# Swaps in a minibinder against a CENP-V/GFA domain-containing protein

The target is the CENP-V/GFA domain-containing protein from Calocera cornea HHB12733.

Target sequence: MSLLPPATPTSGQPEAEAELLEPAPLFTGACLCRAVRFALLAPPERVGNCYCPDCQKNAGGPGQTYAICPNTSMRITDPQSLSRVYVVLKTGSGKSKEKHFCAGCGCTLWTVVATRPGARVVRVGLIDGGLQRLLPQVELFTSRRPGWIPPVPGADQWESAPPAPD

Starting binder: MKKYKVSDEELKDLILANRLLWKVIREMVDNGFGEDFEKFVLLHKISEEMRKILKEIIEQKKQ

Co-folded model of the target and the binder:
């Protein structure tokens, strides 16, 4: 069986062709109220735990589990335009960083930082099934990890942040 | 001059191969990665490069 003439869009494999054109996302996620939703079309570049003071305050807990996601791998749906930005002007690097959050529910979505241009530092807790599937590869600021939390097995342990990647 | 010389049967087989690879990738996502995350990243990149070429072949055959 040959492919149909150019004027006919149908092949012998419509399910497979549809997957080539519109593949299912690898992951999906949303803020608490689900008004801001997103899909990840590629693997995160890195998954980690950060125990720095900012992450502890933003989480209201021991720290944040994060996934570094290239912007090109993300599809964001925010039909009510609820995503807002809090800009941190004075950082240790002297450069600003942006905390993105949902104005409807207050949920932290991601951070945009100068050391990761073209990427978002996404909160893994927002990813559906993410905390079960995306295990941390690294832990940062482990000197601030509460003593009642053991290290993640197999994850690289940094008492502070490692050098920015080249 | 056409960039690809791929028969309809060959294209069907290549699409099937990409589907099978994607099913493996999906299983890795659903079952978690543990220490195999870099293997998952590599497999996903291979599937993405195959998909780009397959889209070009399909588009060429419509012309």
């Amino acid at each position: 069986m040959s492919l149909l003439p150019p004027a006919t869009p149908t092949s012998g494999q419509p399910e497979a062709e549809a997957e080539l054109l519109e593949p299912a996302p690898l992951f999906t996620g949303a803020c608490l109220c689900r008004a801001v939703r997103f899909a990840l079309l590629a693997p995160p570049e890195r998954v980690g735990n950060c125990y720095c003071p900012d992450c502890q305050k933003n989480a209201g807990g021991p720290g944040q589990t994060y996934a570094i996601c290239p912007n090109t791998s993300m599809r964001i749906t925010d039909p009510q335009s609820l995503s807002r930005v809090y800009v941190v002007l004075k950082t240790g690097s002297g450069k600003s960083k942006e905390k993105h959050f949902c104005a409807g529910c207050g949920c932290t979505l991601w951070t945009v930082v100068a050391t990761r241009p073209g990427a978002r530092v996404v909160r893994v807790g927002l990813i559906d099934g993410g905390l079960q599937r995306l295990l941390p590869q690294v832990e940062l600021f482990t000197s601030r990890r509460p003593g009642w939390i053991p290290p993640v097995p197999g994850a690289d342990q940094w008492e502070s942040a490692p050098p920015a990647p080249d | 001059m056409k960039k690809y010389k791929v028969s309809d049967e060959e294209l069907k087989d290549l699409i099937l191969a990409n589907r099978l690879l994607w099913k493996v990738i999906r299983e890795m996502v659903d079952n978690g990665f543990g220490e195999d995350f870099e293997k998952f990243v590599l497999l996903h990149k291979i599937s993405e490069e195959m998909r780009k070429i397959l889209k070009e072949i399909i588009e060429q055959k419509k012309q």

Every structure here, like every gain, loss or tie, is a computational estimate rather than a measurement.

Trial 1. The D8A, L11W, R26M variant is predicted to associate less readily than the incumbent, our starting design. Binder Asp8 and Leu11 had no stable contacts, whereas Arg26 hydrogen-bonded to the backbone of target Pro25 and Leu26. A methionine side chain cannot do that, but the variant cannot be placed reliably, so the cause stays open.

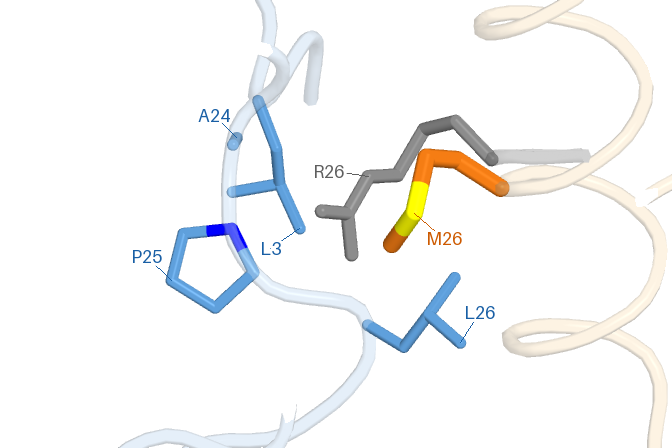
R26M beside target Ala24, Pro25 and Leu26, with the old side chain gray, the new one orange and target residues blue. Here and below, any dashes link polar atoms that lie close in one sampled model; the discussion ignores those that don't recur across predictions.

Trial 2. Introduced alone, N18W has essentially no effect on predicted binding. Binder Asn18 only grazed target Leu20, while the broad indole lies against Leu21 and Pro23. The binder shifts, and its Arg19 trades a salt bridge with target Glu19 for a hydrogen bond to the Leu20 backbone. Gains and losses may cancel, and the incumbent stays.

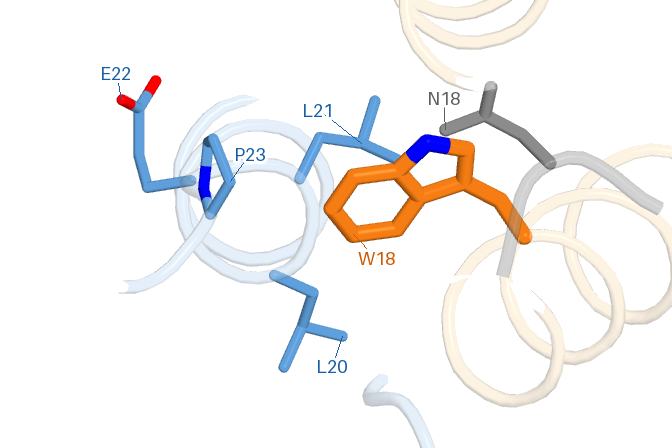
N18W with target Leu20, Leu21, Glu22 and Pro23.

Trial 3. With F40Y, R51H and Q63L, modelled binding trails the incumbent's by a long way. Binder Phe40 rested on target Pro43, and Arg51 reached target Leu20 and Pro23; binder Gln63 had no steady partner. An added hydroxyl or histidine's shorter reach could disturb those contacts, though no dependable pose emerges to tell us.

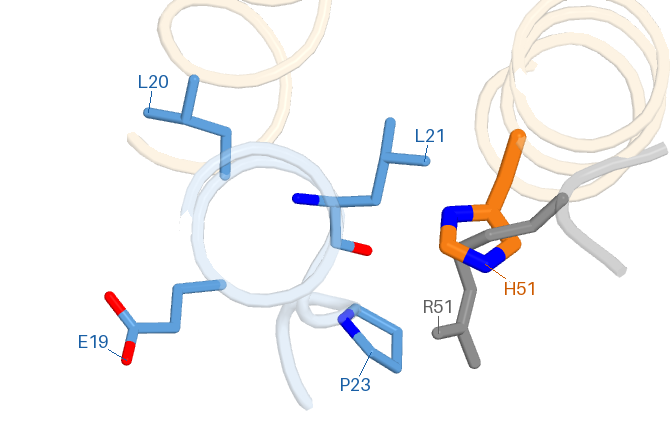
R51H with target Glu19, Leu20, Leu21 and Pro23.

Trial 4. Should the binder take on K12M, N18W and V29A, the expected result is better binding, and this becomes the incumbent. Binder Met12 leaves lysine's partner, target Gln13, for Thr10, Ser11 and Leu20. Binder Ala29 keeps valine's contact with target Phe27, loses Leu26, and hydrogen-bonds through its backbone to Arg133, perhaps because a smaller side chain allows a closer approach. The tryptophan contacts and accompanying shift repeat trial 2, so the gain probably needs at least one of the other swaps.

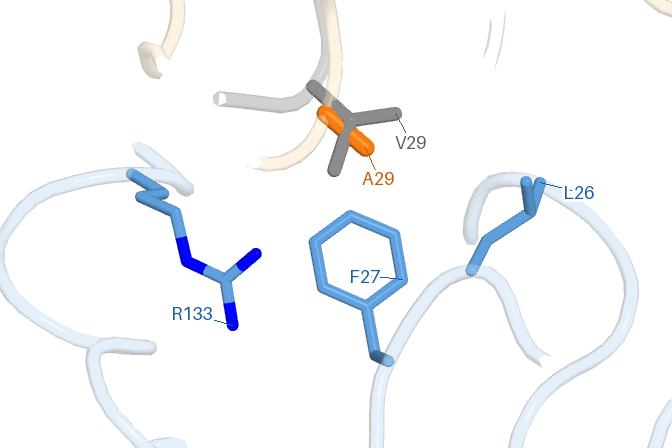
V29A with target Leu26, Phe27 and Arg133.

Trial 5. The I15F, A29E, I58F variant is predicted to associate far less readily than the incumbent, and its placement is uncertain. Binder Ile15 sat against target Glu17, Leu20 and Leu21, Ala29 against target Phe27, and Ile58 against target Pro14 and Glu17. All three grow, so I suspect crowding, or the cost of a charge beside an aromatic ring.

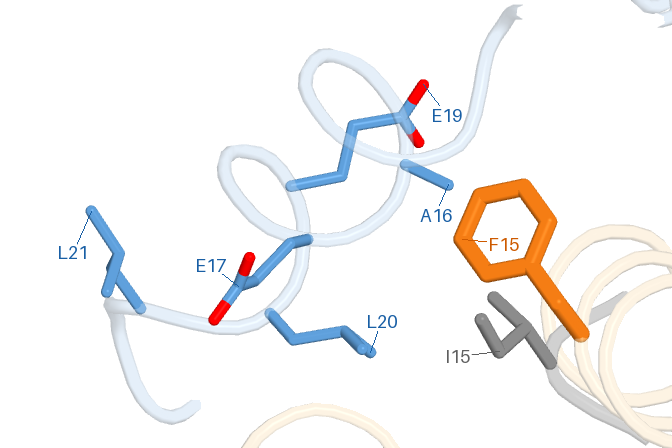
I15F with target Glu17, Leu20 and Leu21.

Trial 6. On its own, F33P leaves computed binding about the same and is not kept. Binder Phe33 touched target Phe27 and Leu134 and shared a backbone hydrogen bond with Arg133; proline, lacking an amide hydrogen, merely brushes Arg133. Either those loop contacts matter little, or the new contact between binder Ala29 and target Leu26 compensates.

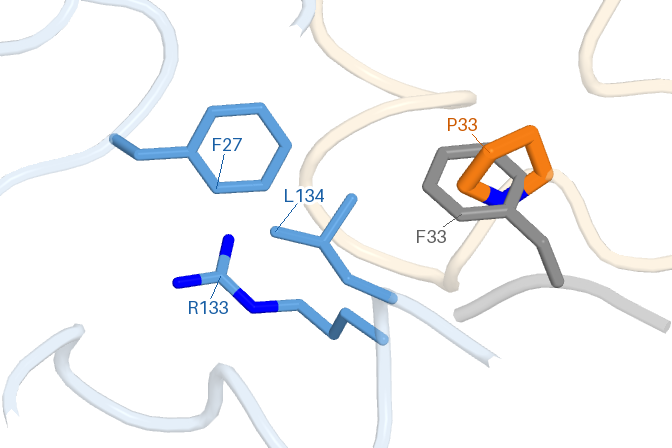
F33P with target Phe27, Arg133 and Leu134.

Trial 7. Predicted binding by the W18Y, H44Y, E48D variant falls short of the incumbent's. The smaller ring of binder Tyr18 holds target Leu21 but gives up Pro23. Binder Tyr44 keeps histidine's contacts and adds target Leu26, while position 48 stays unengaged. Binder Trp22 also loses its hydrogen bond to target Ala24, so a looser first helix may be the trouble.

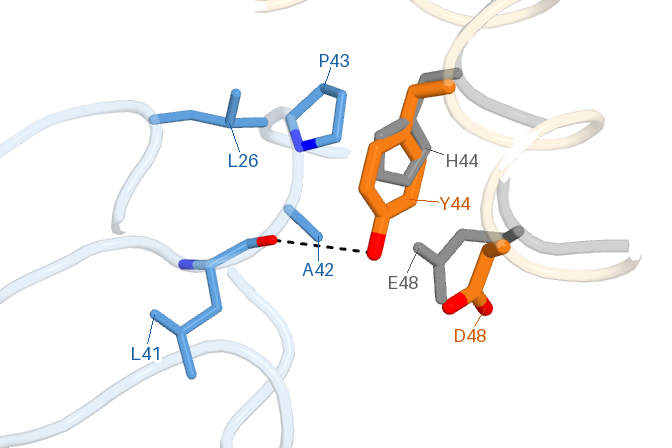
H44Y and E48D with target Leu26, Leu41, Ala42 and Pro43.

Trial 8. Were the binder to adopt W22M, H44Y and K62Y, the predicted result would be a large loss of binding. Both tyrosines add contacts, with target Leu26 and Glu17 respectively. Binder Met22, however, abandons tryptophan's packing against target Pro23 and Leu26 and its bond to the Ala24 backbone, and binder Met12 disengages. Those losses plausibly outweigh the additions.

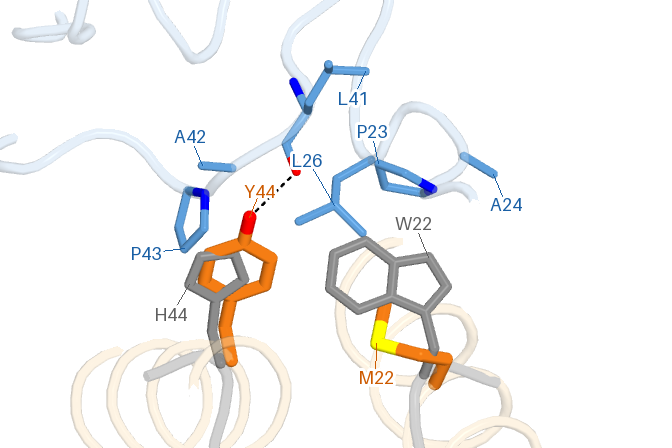
H44Y and W22M with target Pro23, Ala24, Leu26, Leu41 and Pro43.

Trial 9. The A29G, I58M, K62M variant is modelled as associating much less readily than the incumbent. Binder Gly29 retains the backbone bond to target Arg133 but has no methyl for Phe27. Binder Met58 moves off target Pro14 toward Ala18 and Leu21, while Met62 stays on that proline. Glycine may also loosen the helix, but its share cannot be separated.

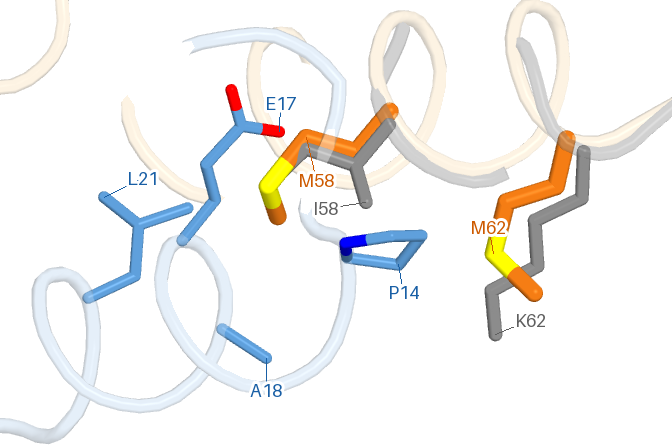
I58M and K62M with target Pro14, Glu17, Ala18 and Leu21.

Trial 10. Introduced together, I25F, F40D and I58F severely impair predicted binding, leaving no trustworthy pose. Binder Phe40 covered target Leu26, Phe27 and Pro43, a greasy patch where a carboxylate should be costly to bury. The new rings may also overfill the spaces the isoleucines occupied, by target Leu26 and by Pro14 and Glu17.

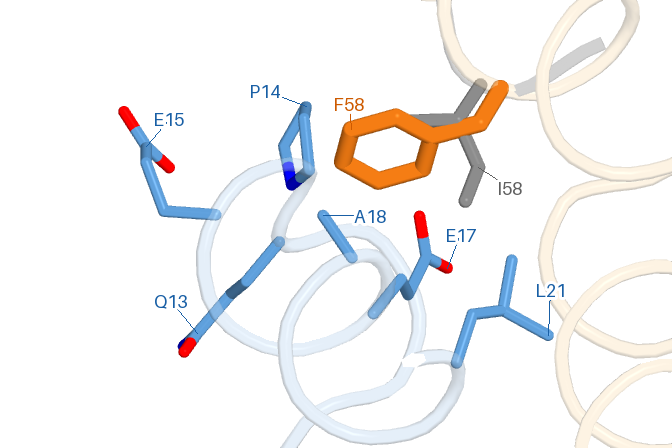
I58F laid onto the incumbent's pose, with target Pro14, Glu17, Ala18 and Leu21.

Trial 11. Computed binding by the W22H, R26Q, F33P variant surpasses the incumbent's, and all three swaps carry forward. Binder His22 gives up target Leu26 but preserves the Pro23 packing and Ala24 backbone bond, presumably because it offers a ring NH as tryptophan does. Binder Gln26 loses arginine's bond to target Pro25, and Pro33 again only skims the target. Meanwhile, the backbone of binder Asp8 gains a hydrogen bond to target Ser11. The contacts alone do not explain the gain.

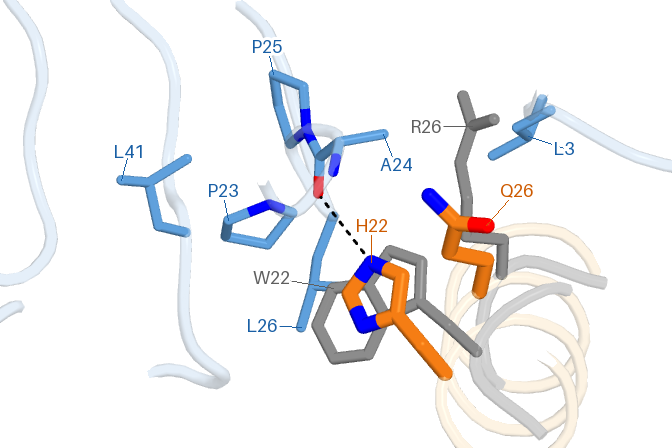
W22H and R26Q with target Pro23, Ala24, Pro25 and Leu26.

Trial 12. Taking on L16V, K23E and R51E would be expected to weaken binding. Binder Val16 finds target Leu4, and position 23 loses only a glancing touch on target Met1. Binder Glu51 hardly reaches target Leu21 and Pro23, where arginine's long chain lay, and His22 loses its hydrogen bond. Two charge reversals may also be unwelcome near this glutamate-rich stretch of target.

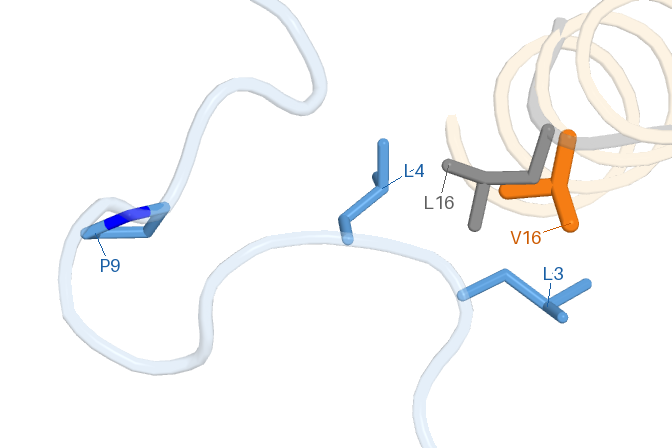
L16V with target Leu3, Leu4 and Pro9.

Trial 13. The Q26R variant is predicted to associate more readily than the incumbent and replaces it. Glutamine only grazed target Ala24, Pro25 and Leu26, whereas the longer arginine settles against Ala24. This reversal suggests that trial 11 succeeded despite R26Q. Since F33P alone was neutral, binder His22 is the likely contributor there, at least alongside Pro33.

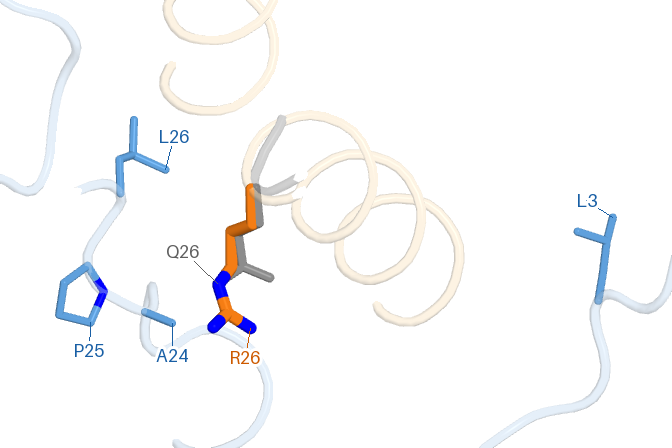
Q26R with target Leu3, Ala24, Pro25 and Leu26.

Trial 14. When introduced into this binder, E9K, F40E and R51K greatly impair modelled binding, and no pose is convincing. Binder Glu9 scarcely met target Ser11, and lysine preserves the charge that Arg51 had beside target Leu21 and Pro23. As in trial 10, I suspect the acid replacing binder Phe40 over a nonpolar patch, though neither trial isolates it.

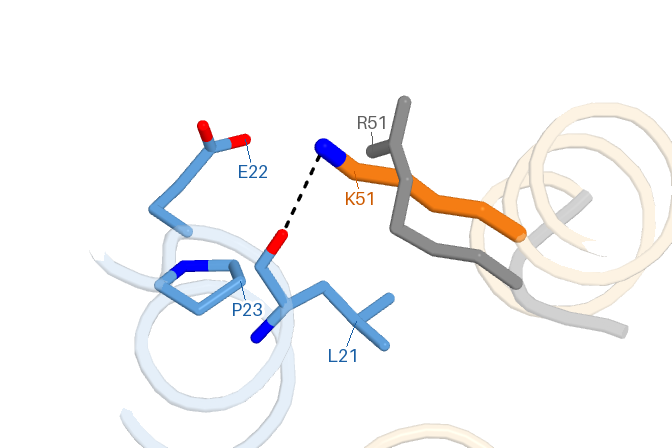
R51K with target Leu21, Glu22 and Pro23.

Trial 15. Predicted binding by the H44V variant lags far behind the incumbent's. Binder His44 hydrogen-bonded to the target Leu41 backbone and lay against Ala42 and Pro43. Valine touches target Leu26 and Pro43 but cannot make that bond, and binder Phe40 comes off target Leu26 and Phe27. Contacts gained elsewhere do not compensate, suggesting that histidine both anchors the helix and positions its neighbor.

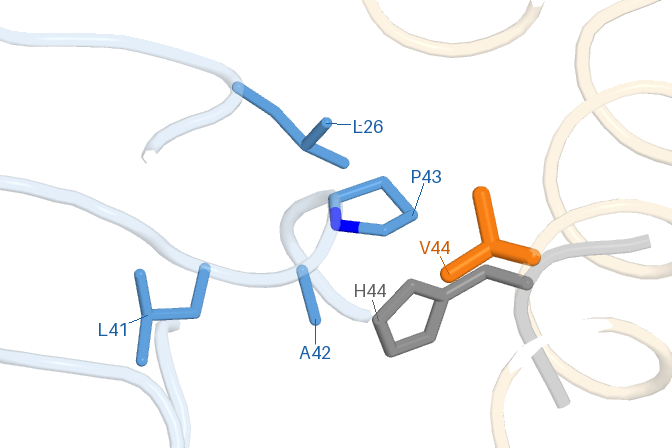
H44V with target Leu26, Leu41, Ala42 and Pro43.

Trial 16. Were the binder to carry M12E, A29V and F37Q, predicted binding would decline. Binder Glu12 loses all of methionine's contacts, Val29 keeps alanine's, and Gln37 exchanges packing on target Pro44 for a hydrogen bond to its backbone. The pose moves, taking binder Trp18 from target Leu21 and Pro23 to Glu19 and Leu20. Losing the nonpolar methionine may permit that slip.

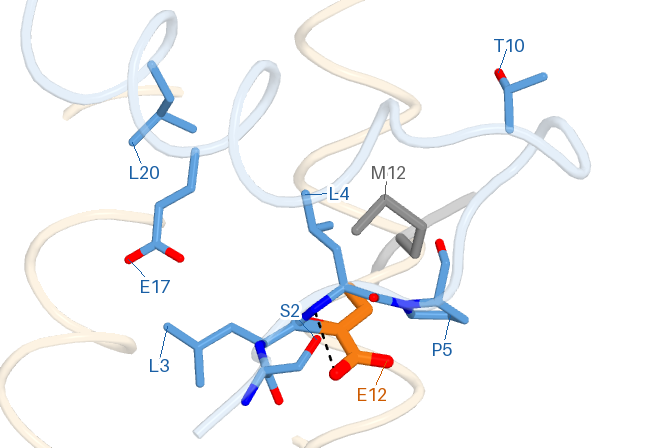
M12E with target Thr10, Glu17 and Leu20.

Trial 17. The W18K, L20W, K62H variant is computed to associate far less readily than the incumbent. Binder Lys18 gives up the indole's packing on target Leu21 and Pro23, and binder His62 leaves target Pro14. Binder Trp20, at a previously idle position, just brushes target Leu3 and Leu4. The shifted pose gains polar contacts through binder Arg19 and Arg26, apparently too little to replace the lost packing.

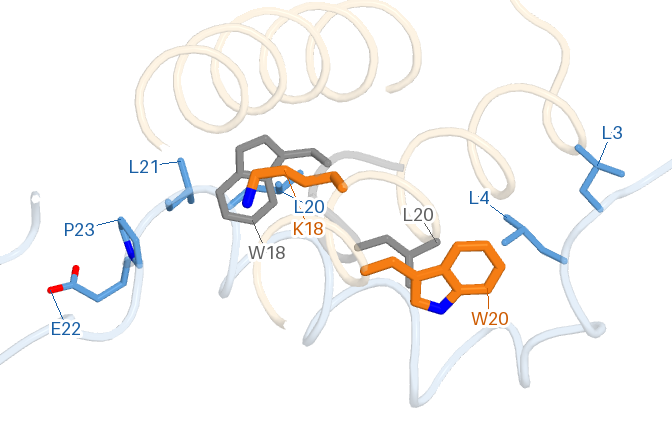
Binder swaps W18K and L20W with target Leu3, Leu4, Leu20, Leu21 and Pro23.

The best design is that of trial 13, with a confidently modelled interface and predicted binding far better than the start's. It carries K12M, N18W, W22H, V29A and F33P.

Final binder: MKKYKVSDEELMDLILAWRLLHKVIREMADNGPGEDFEKFVLLHKISEEMRKILKEIIEQKKQ

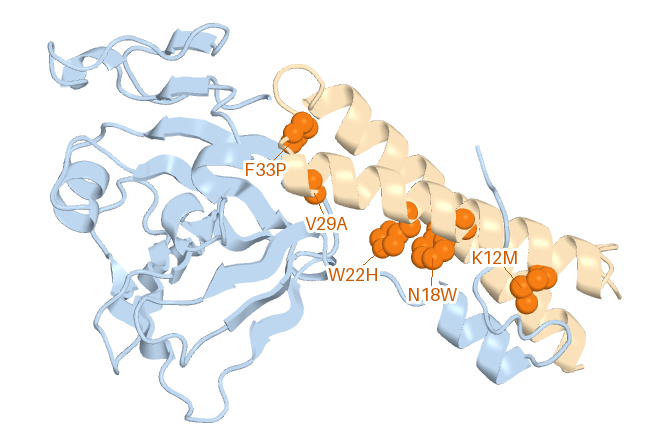
The final complex, with the target pale blue, the binder pale orange and side chains that differ from the start as orange spheres.

Against this target, the predictions favor nonpolar packing on leucines and prolines, supported by hydrogen bonds to the backbone. On the binder's first helix, that means Met12, Ile15 and Trp18 covering target Leu20, Leu21 and Pro23, with Arg19 and His22 bonding to the backbone of target Leu20 and Ala24. Binder position 26 prefers arginine to glutamine, and a small Ala29 fits against target Leu26 and Phe27. On the second helix, they favor aromatic Phe40 over target Leu26, Phe27 and Pro43, His44 bonding to the target Leu41 backbone, and long Arg51 across target Leu21 and Pro23.

Single swaps support binder Arg26 and His44 most directly, and show that loop position 33 tolerates proline. Valine at 44 is the clearest thing to avoid. More tentatively, since the swaps came in groups, the predictions disfavor acids at binder positions 12, 29, 40 and 51, losing the ring at 18 or 22, glycine at 29, and phenylalanine at 15, 25 or 58.